Target, the BspC domain-containing protein from Chitinolyticbacter (possibly one domain of it): MNRLLLPLLLAAPLLASAAEAPQAVSADVIRCYERLLERVPKRTPYSSILASESQLAAGQVERQRSAFSSRISQPVDARVIIRGTGWRERTEVPLWLKCGLNNGQIVTWEVEKRVSQNPS
Starting design, a 79-residue minibinder: MEELDKKFKELEKEFNKLQREGLKSKRKFGLKEEFSEFFEIFREIHAFYFAAKDDPEAKEKIIKAFEKLIKEFRKELKQ

The two are predicted to dock like this:
């Protein structure tokens, strides 16, 4: 019987009812994550992705004209970088969730296994 | 066993959809502590499901817990 699992699930929301304000998250980070929630399961081996509230709040927007990544030379004027997790079959994989922006619009994206402190 | 894995993948897709719906909602912009807890429970469900790889009875119980998580997430999104 999964009684430990069920009580833990029910109790956690009640204990987390603190009146603290939600963490602020960049609008570009939110749009990137939303796009990747749609695209990643369709275009990659990862069936799902997740970034926690703190990972989204720590999401970076690098505003500099550059090539998007080492694999995708698309020029962008901003790059969104989010630490997240993906699942492929039975394997949990730490991922960089990345979007390239031009004039506030997502023009390219990539997910990359996190093997270093910085995305490529 | 393959039917359980297929159902699990269907629930994953539904959870992804609910995340997208929550991100689009102006009421949920900024992500509240309640959603952080749903995300951690989702991670635990994955860990438990993969740990139960050769135990279909345990997999069935974890799937029922996942269905409950999705139901609670939908309920929170409507409020």
């Amino acid at each position: 019987m999964n009684r430990l699992l069920l009580p833990l699930l029910l109790a956690a929301p009640l204990l987390a009812s603190a009146a603290e304000a939600p963490q602020a998250v960049s609008a570009d980070v939110i749009r990137c994550y939303e796009r990747l929630l749609e695209r990643v399961p369709k275009r990659t081996p990862y069936s799902s992705i997740l970034a926690s509230e703190s990972q989204l709040a720590a999401g970076q927007v690098e505003r500099q004209r550059s090539a998007f990544s080492s694999r995708i030379s698309q020029p962008v004027d901003a790059r969104v970088i989010i630490r997240g997790t993906g699942w492929r079959e039975r394997t949990e994989v730490p991922l960089w969730l990345k979007c390239g922006l031009n004039n506030g619009q997502i023009v390219t994206w990539e997910v990359e296994k996190r093997v270093s402190q910085n995305p490529s | 066993m393959e039917e359980l894995d297929k159902k699990f993948k269907e629930l994953e897709k539904e959870f992804n959809k609910l995340q997208r719906e929550g991100l689009k909602s102006k009421r949920k912009f900024g992500l509240k502590e309640e959603f952080s807890e749903f995300f951690e429970i989702f991670r635990e469900i994955h860990a438990f499901y993969f740990a139960a790889k050769d135990d279909p009875e345990a997999k069935e119980k974890i799937i029922k817990a996942f269905e409950k998580l999705i139901k609670e997430f939908r309920k929170e999104l409507k409020q």

The structures and the binding outcomes below were computed, the outcomes being read from the interfaces of predicted complexes; nothing was measured.

The site on the target combines three kinds of surface. Helical residues Ile30, Tyr33, Glu34, Leu37 and Glu38 offer a greasy strip edged with acid. Strand residues Ser47, Ser48, Ile49 and Leu50 offer small polar groups beside hydrophobic ones, with Glu53 and Leu56 on a helix nearby. Trp87, Arg90 and Glu92 add an aromatic surface and two charges.

The starting binder met this site mainly with its first two helices. On helix 1, Glu12 and Asn16 hydrogen-bonded to the serines, Gln19 to Tyr33, and Leu23 sat against Ile30 and Tyr33. On helix 2, Phe42 covered Leu50 and Trp87, while Arg43 paired with Glu92.

Each trial altered the parent sequence, the best design so far. Mutations were carried forward only when predicted binding improved.

### Trial 1: Ile41Leu

What was modeled here was Ile41Leu, and it appeared to leave predicted binding to the target essentially unaffected. Residue 41, on the binder's helix 2, had no steady contact with the target as Ile or as Leu. The two side chains are similar in size and equally greasy, which probably explains the small effect. Binder Arg43 lost its hydrogen bond to target Thr85, with no visible penalty. The parent sequence stayed as it was.

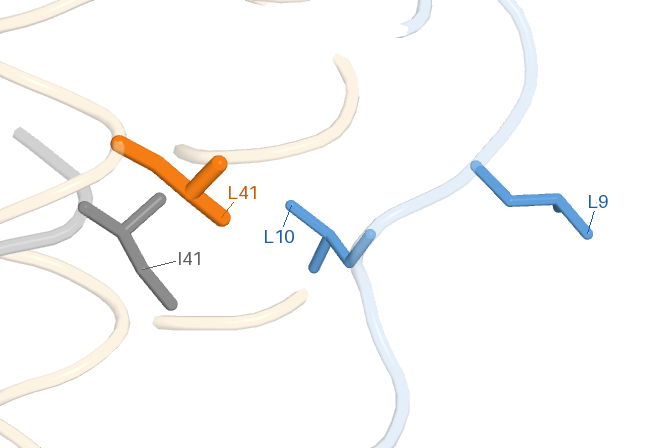
Ile41Leu, with the old side chain in gray, the new one in orange and target residues Leu9 and Leu10 in blue. Here and below, any dashes link polar atoms that lie close in one sampled model; the text goes by what most predictions agree on, which may be fewer bonds.

### Trial 2: Phe42Arg

The Phe42Arg variant showed reduced predicted binding to the target. In the parent sequence, Phe42 on helix 2 lay against target Leu50 and Trp87. Arg42 made no steady contact, the binder shifted, and hydrogen bonds from Glu12 to Ser48 and from Arg43 to Thr85 disappeared. A likely reason is that a charged side chain is a poor substitute for an aromatic one beside Leu50 and Trp87. The mutation was not kept.

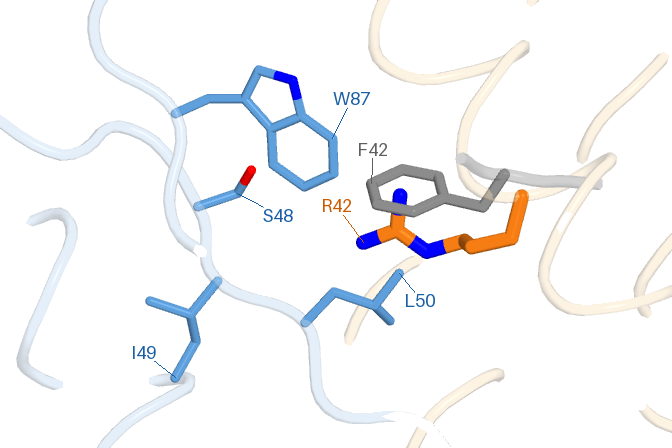
Phe42Arg beside target residues Ser48, Ile49, Leu50 and Trp87.

### Trial 3: Gln19Tyr

Gln19Tyr weakened predicted binding by a large margin. Gln19, on helix 1, had hydrogen-bonded to target Tyr33 and touched Leu37. With Tyr in its place, the model did not settle on a trustworthy placement of the binder, so there are no new contacts to interpret. Tyr is bulkier than Gln, and perhaps the space here could not take it. The parent sequence was unchanged.

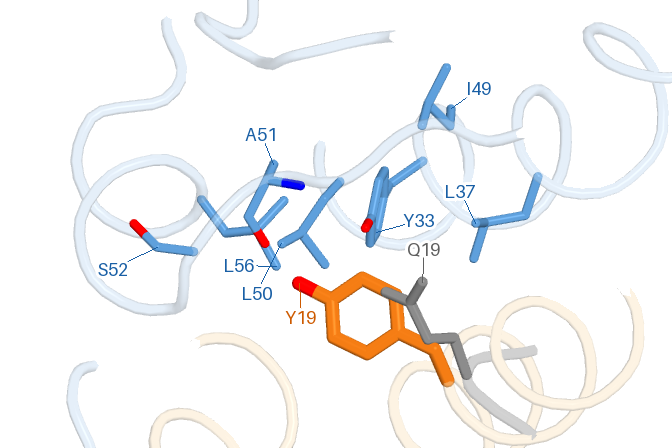
Gln19Tyr laid onto the earlier design's pose, with target residues Tyr33, Leu37, Ile49, Leu50, Ala51, Ser52 and Leu56.

### Trial 4: Asn16Gln with Phe42Leu

Predicted affinity (Asn16Gln, Phe42Leu): a large decline from the parent sequence. Asn16 on helix 1 had hydrogen-bonded to the backbone of target Ser47 and rested on Ser48; Phe42 had covered Leu50 and Trp87. The double mutant gave no reliable pose, so its contacts cannot explain the drop, and the pair leaves open which mutation was responsible. Neither was kept.

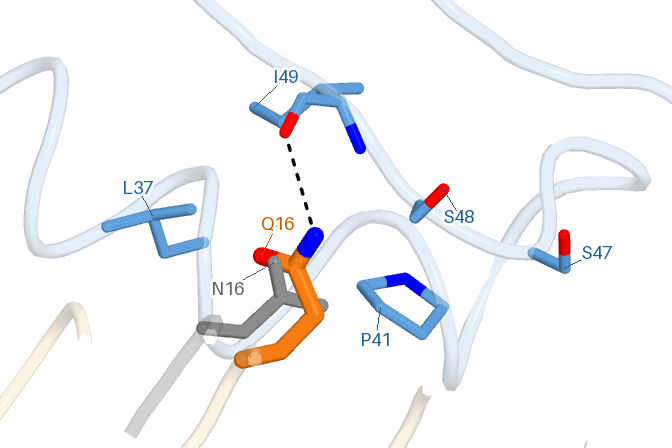
Asn16Gln near target residues Leu37, Pro41, Ser47, Ser48 and Ile49.

### Trial 5: Lys32Tyr

What was modeled here was Lys32Tyr, and it appeared to leave predicted binding about where it was. Lys32 sits in the loop between helices 1 and 2 and had no steady contact. Tyr32 reached target Glu53 and Leu56, but the binder shifted and Arg43 again lost its hydrogen bond to Thr85. The new contacts may simply have been offset by the rearrangement. The parent sequence still held Lys32.

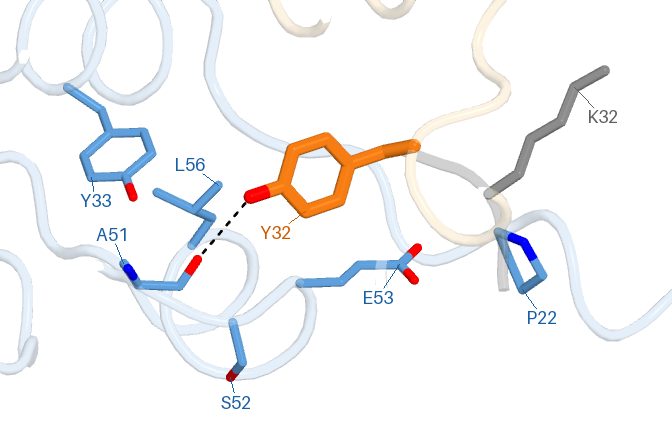
Lys32Tyr with target residues Pro22, Tyr33, Ala51, Ser52, Glu53 and Leu56.

### Trial 6: Lys32Asp with Phe35Gln

The Lys32Asp, Phe35Gln variant showed improved predicted binding to the target, and both mutations were carried forward. Neither original side chain had a steady contact. Afterwards the backbone of residue 32 hydrogen-bonded to target Glu53, while Gln35, on helix 2, still touched nothing steadily.

The binder also shifted: Phe8 and Tyr49 now met Arg90, and Phe42 met Ser48, though Phe50 left Glu89. These new contacts may account for the gain, but the trial cannot divide credit between the two mutations. Nor does the Asp side chain's charge offer an obvious reason, since Glu53 is acidic too.

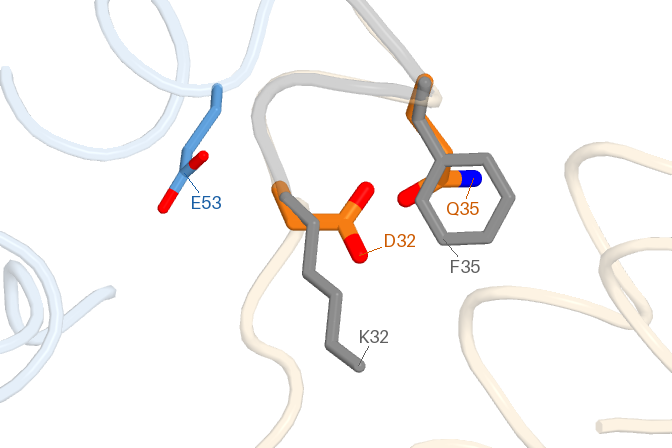
Lys32Asp and Phe35Gln, the old binder laid onto the new pose, with target residue Glu53.

### Trial 7: Glu37Gly

Glu37Gly had almost no effect on predicted binding. Glu37, on helix 2, had touched target Met1 in the parent sequence; Gly37, having no side chain to reach with, made no steady contact. The Met1 contact therefore seems to have contributed little. The mutation was not adopted.

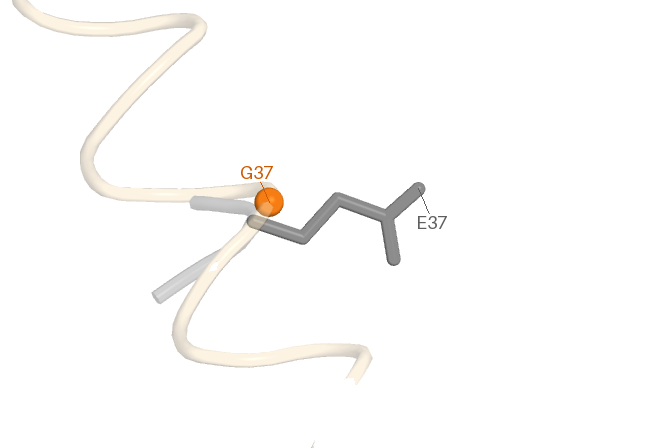
Glu37Gly, the old binder laid onto the new pose, with no target residue close enough to be drawn.

### Trial 8: Glu33Arg

Predicted affinity (Glu33Arg): no real departure from the parent sequence. This mutation reversed the charge at the start of helix 2, yet neither Glu33 nor Arg33 held a steady contact with the target. With no close partner, the charge probably mattered little. Glu33 remained.

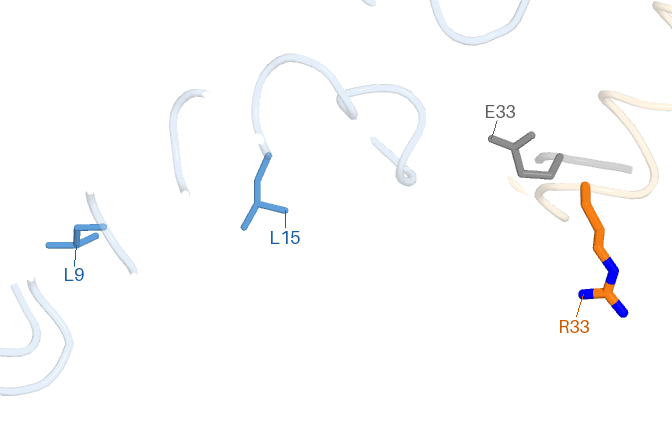
Glu33Arg with target residues Leu9 and Leu15.

### Trial 9: Asn16Gln with Phe42Leu, in the new parent

What was modeled here was Asn16Gln with Phe42Leu, now alongside Asp32 and Gln35, and it appeared to impair predicted binding severely. This time the pose could be read. Gln16 left the serines for target Leu37, and Leu42 touched Leu50 but no longer Trp87 or Ser48.

The binder shifted and gained a salt bridge from Arg20 to Glu34 and a hydrogen bond from Gln19 to the backbone of Ala51. It lost the Glu12 hydrogen bond to Ser47 and the Phe8 contact with Arg90. The gains evidently did not compensate in the prediction, but the two mutations remain unseparated. Neither was kept.

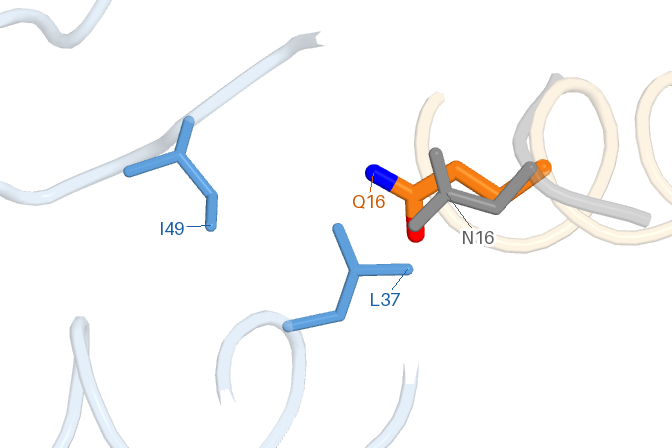
Asn16Gln, the old binder laid onto the new pose, with target residues Leu37 and Ile49.

### Trial 10: Phe42Val

The Phe42Val variant showed greatly reduced predicted binding to the target. Phe42 had lain against Ser48 and Trp87; Val42 touched Leu50 instead. Glu12 gained a contact with Ser48, while Phe8 lost Arg90. Val is greasy but smaller than Phe and not aromatic, so it probably could not replace the lost cover over Trp87. Because this mutation was made alone, the drop belongs to position 42. Phe42 stayed.

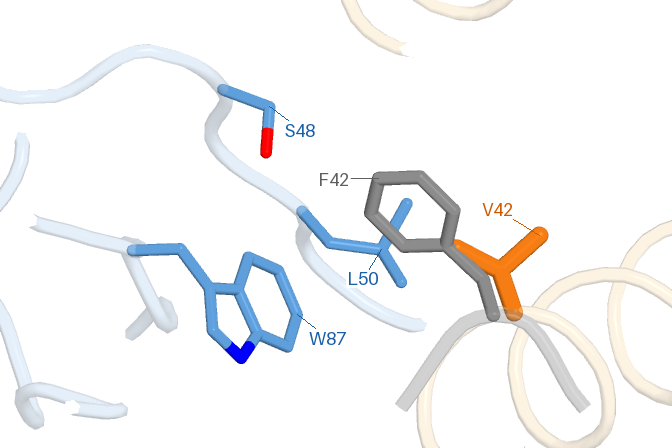
Phe42Val with target residues Ser48, Leu50 and Trp87.

### Trial 11: Glu37Gln

Glu37Gln left predicted binding nearly unchanged. Gln is close to Glu in size but uncharged, and it gave up the contact with target Met1. Asn16 also lost its contact with Ser48, and Leu31 its contact with Glu53. As with Gly37, losing Met1 cost little, suggesting that a negative charge is not needed at this position. The parent sequence kept Glu37.

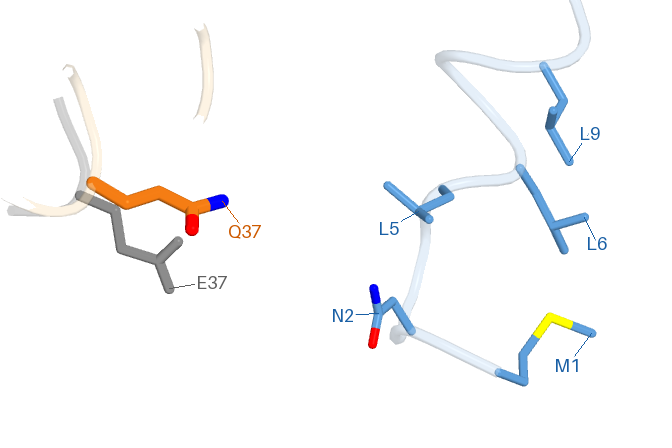
Glu37Gln with target residues Met1, Asn2, Leu5, Leu6 and Leu9.

### Trial 12: Glu37Tyr

Predicted affinity (Glu37Tyr): a decline from the parent sequence. Tyr37 had no steady contact, so the Met1 contact was lost here too. Ser36 gained a hydrogen bond to target Glu53, but Phe8 left Arg90, and Lys59 came close to Arg90, positive beside positive. Since Gly and Gln were tolerated, the bulk of Tyr is a more plausible problem than the loss of Glu. The mutation was dropped.

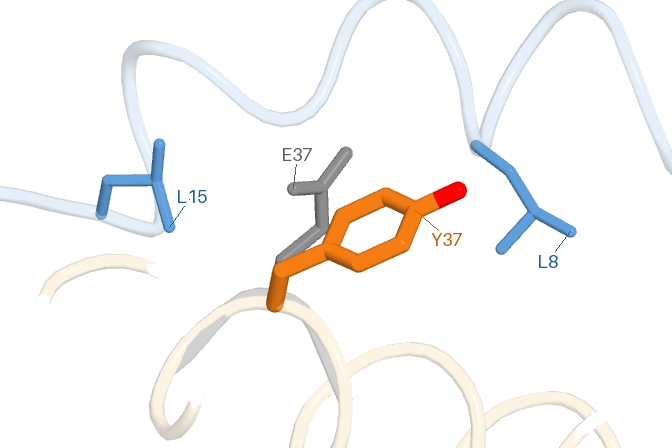
Glu37Tyr, the old binder laid onto the new pose, with target residues Leu8 and Leu15.

### Trial 13: Glu12Asn with Glu37Asp

What was modeled here was Glu12Asn with Glu37Asp, and it appeared to impair predicted binding to the target by a large margin. Glu12, on helix 1, had hydrogen-bonded to Ser47 and Ser48; the shorter Asn12 only touched Ser48. Asp37 lost Met1. Phe8 and Tyr49 also left Arg90, and Phe42 left Ser48. The missing serine hydrogen bonds may have contributed, but the trial does not isolate Glu12Asn. Both mutations were set aside.

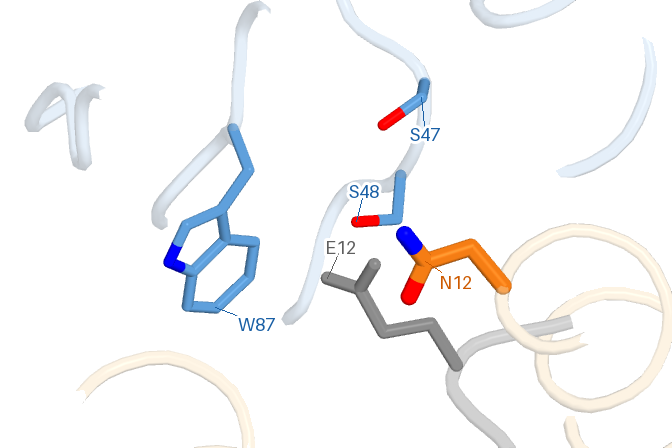
Glu12Asn with target residues Ser47, Ser48 and Trp87.

### Trial 14: Tyr49Glu

The Tyr49Glu variant showed improved predicted binding to the target, and Glu49 joined Asp32 and Gln35 in the parent sequence. Tyr49, on helix 2, had already touched target Arg90. Glu49 kept that contact and added a salt bridge, a natural match of negative with positive charge.

The binder shifted as well, bringing Lys26 against Ile30 and Leu56 and into a salt bridge with Glu53, while Phe42 left Ser48. The gain may therefore reflect more than the new pairing at Arg90.

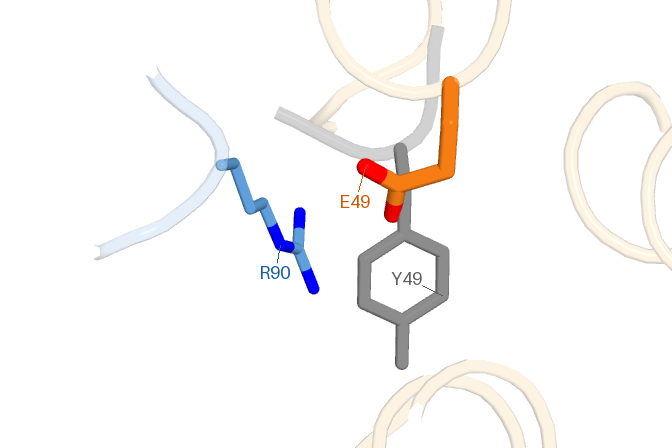
Tyr49Glu with target residue Arg90.

### Trial 15: Lys28Val

Lys28Val weakened predicted binding. Lys28, near the end of helix 1, had no steady contact, and Val28 only grazed target Glu53. The binder shifted: Arg20 gained a salt bridge with Glu34 and Phe42 regained Ser48, but Lys26 lost Ile30, Leu56 and its salt bridge with Glu53. Losing that group of contacts is a plausible reason for the decline. Lys28 was retained.

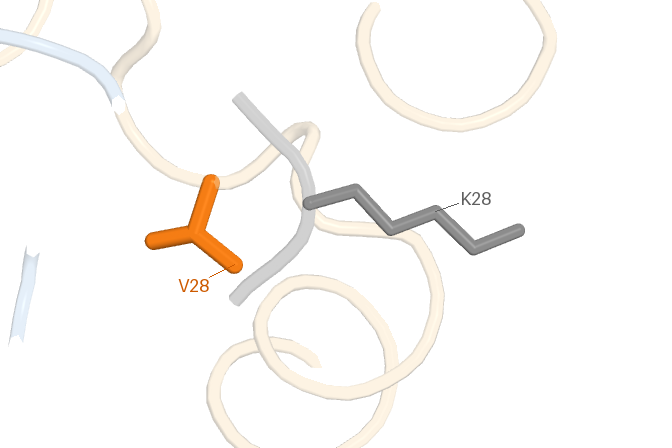
Lys28Val, the old binder laid onto the new pose, with no target residue close enough to be drawn.

### Trial 16: Phe29His with Phe42Arg

Predicted affinity (Phe29His, Phe42Arg): a large decline from the parent sequence. Residue 29, on helix 1, had no steady contact before or after. Arg42 did find partners this time, hydrogen-bonding to Ser48 and touching Leu50 and Trp87.

Yet Glu12 lost its hydrogen bond to Ser48, and Lys26 lost Ile30 and its salt bridge with Glu53. More contacts at residue 42 did not mean better predicted binding, and the two mutations cannot be separated. The parent sequence stood.

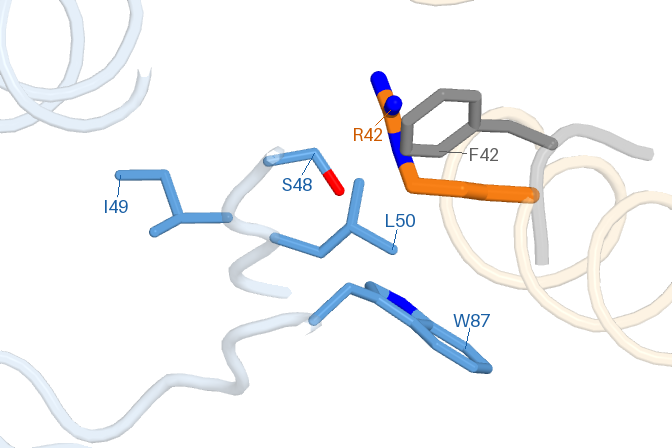
Phe42Arg with target residues Ser48, Ile49, Leu50 and Trp87.

### Trial 17: Gly22Ala

What was modeled here was Gly22Ala, and it appeared to impair predicted binding severely. Position 22, on helix 1, had no steady contact as Gly or as Ala. Even so, the binder shifted and Lys26 lost Ile30, Leu56 and Glu53, while Phe42 gained Ser48. Ala is only slightly larger than Gly, and the contacts do not fully explain so large a drop. Gly22 stayed.

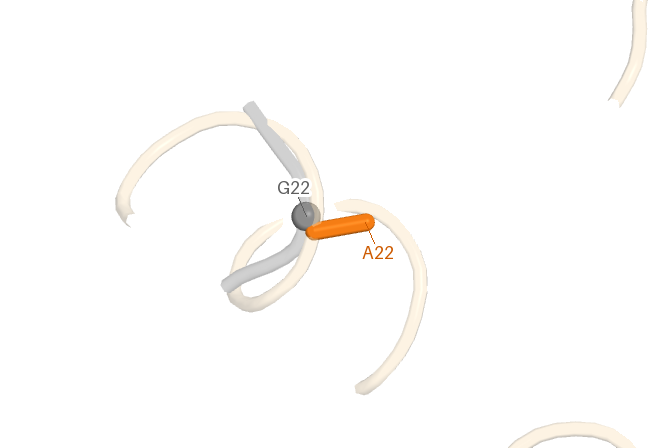
Gly22Ala, with no target residue close enough to be drawn.

### Trial 18: Lys28Val with Phe42Arg

The Lys28Val, Phe42Arg variant showed greatly reduced predicted binding to the target. In the parent sequence, Lys28 had no steady contact and Phe42 lay against Trp87. The double mutant produced no dependable pose, so nothing can be read from its contacts. Each mutation had lowered predicted binding without the other, in Trials 15 and 2, though Trial 2 used an earlier parent. Neither was kept.

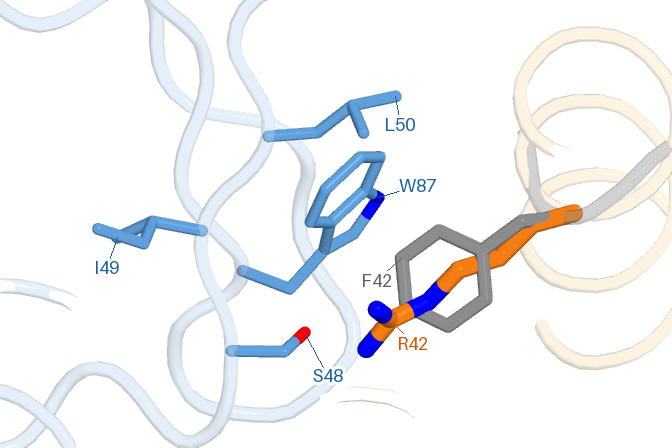
Phe42Arg laid onto the earlier design's pose, with target residues Ser48, Ile49, Leu50 and Trp87.

### Trial 19: His46Lys

His46Lys weakened predicted binding. His46, on helix 2, had rested on target Trp87, and Lys46 still did. The binder shifted, however; Lys24 gained Glu34, but Lys26 lost Ile30, Leu56 and Glu53. Lys is flexible and lacks an aromatic ring, so it may be a poorer partner for Trp87 despite touching it. His46 was retained.

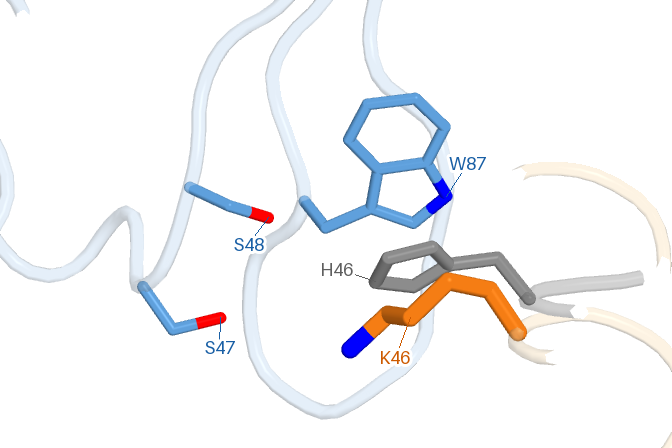
His46Lys with target residues Ser47, Ser48 and Trp87.

### The best design and its lessons

The best design carries Lys32Asp, Phe35Gln and Tyr49Glu, and its predicted binding is far better than the starting design's: MEELDKKFKELEKEFNKLQREGLKSKRKFGLDEEQSEFFEIFREIHAFEFAAKDDPEAKEKIIKAFEKLIKEFRKELKQ

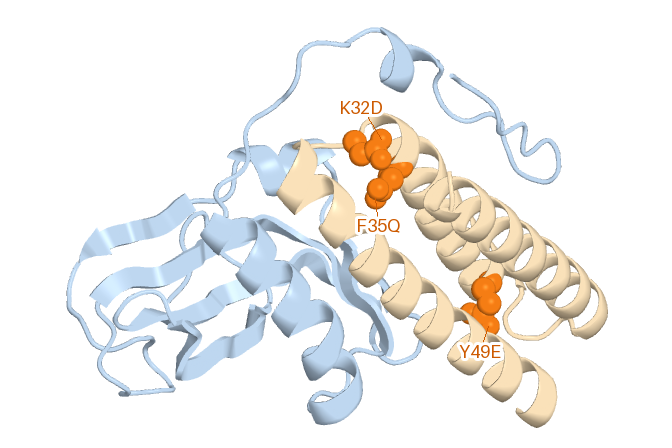
The whole final complex, with the target in pale blue, the binder in pale orange and the side chains that differ from the start as orange spheres.

The predictions favor a binder that covers Trp87 with aromatic side chains. Position 42 is the clearest case: Phe was preferred to Val and Arg when each was tried alone, and every combination that replaced it also did poorly. His46 was preferred to Lys beside the same Trp.

Charge should answer charge. Glu49 suits Arg90, Arg43 pairs with Glu92, and Lys26 and Arg27 pair with Glu53 and Glu34. The Lys26 contacts vanished in several weaker variants, which hints at their value without proving it. By contrast, the hydrogen bond from Arg43 to Thr85 was lost twice with little predicted cost.

On helix 1, Gln19 is best left alone, since Tyr was strongly disfavored. Glu12 and Asn16 meet the serines with polar groups and seem worth keeping, though they were only changed alongside other residues. Leu23 supplies a greasy contact for Ile30 and Tyr33, but was never tested.

Residues without target contacts still deserve care: Gly22Ala and Lys28Val both lowered predicted binding. Position 37 tolerated Gly and Gln but not Tyr, and position 33 accepted a reversed charge. In the loop, Asp32 arrived together with Gln35, so their benefit is best credited to the pair.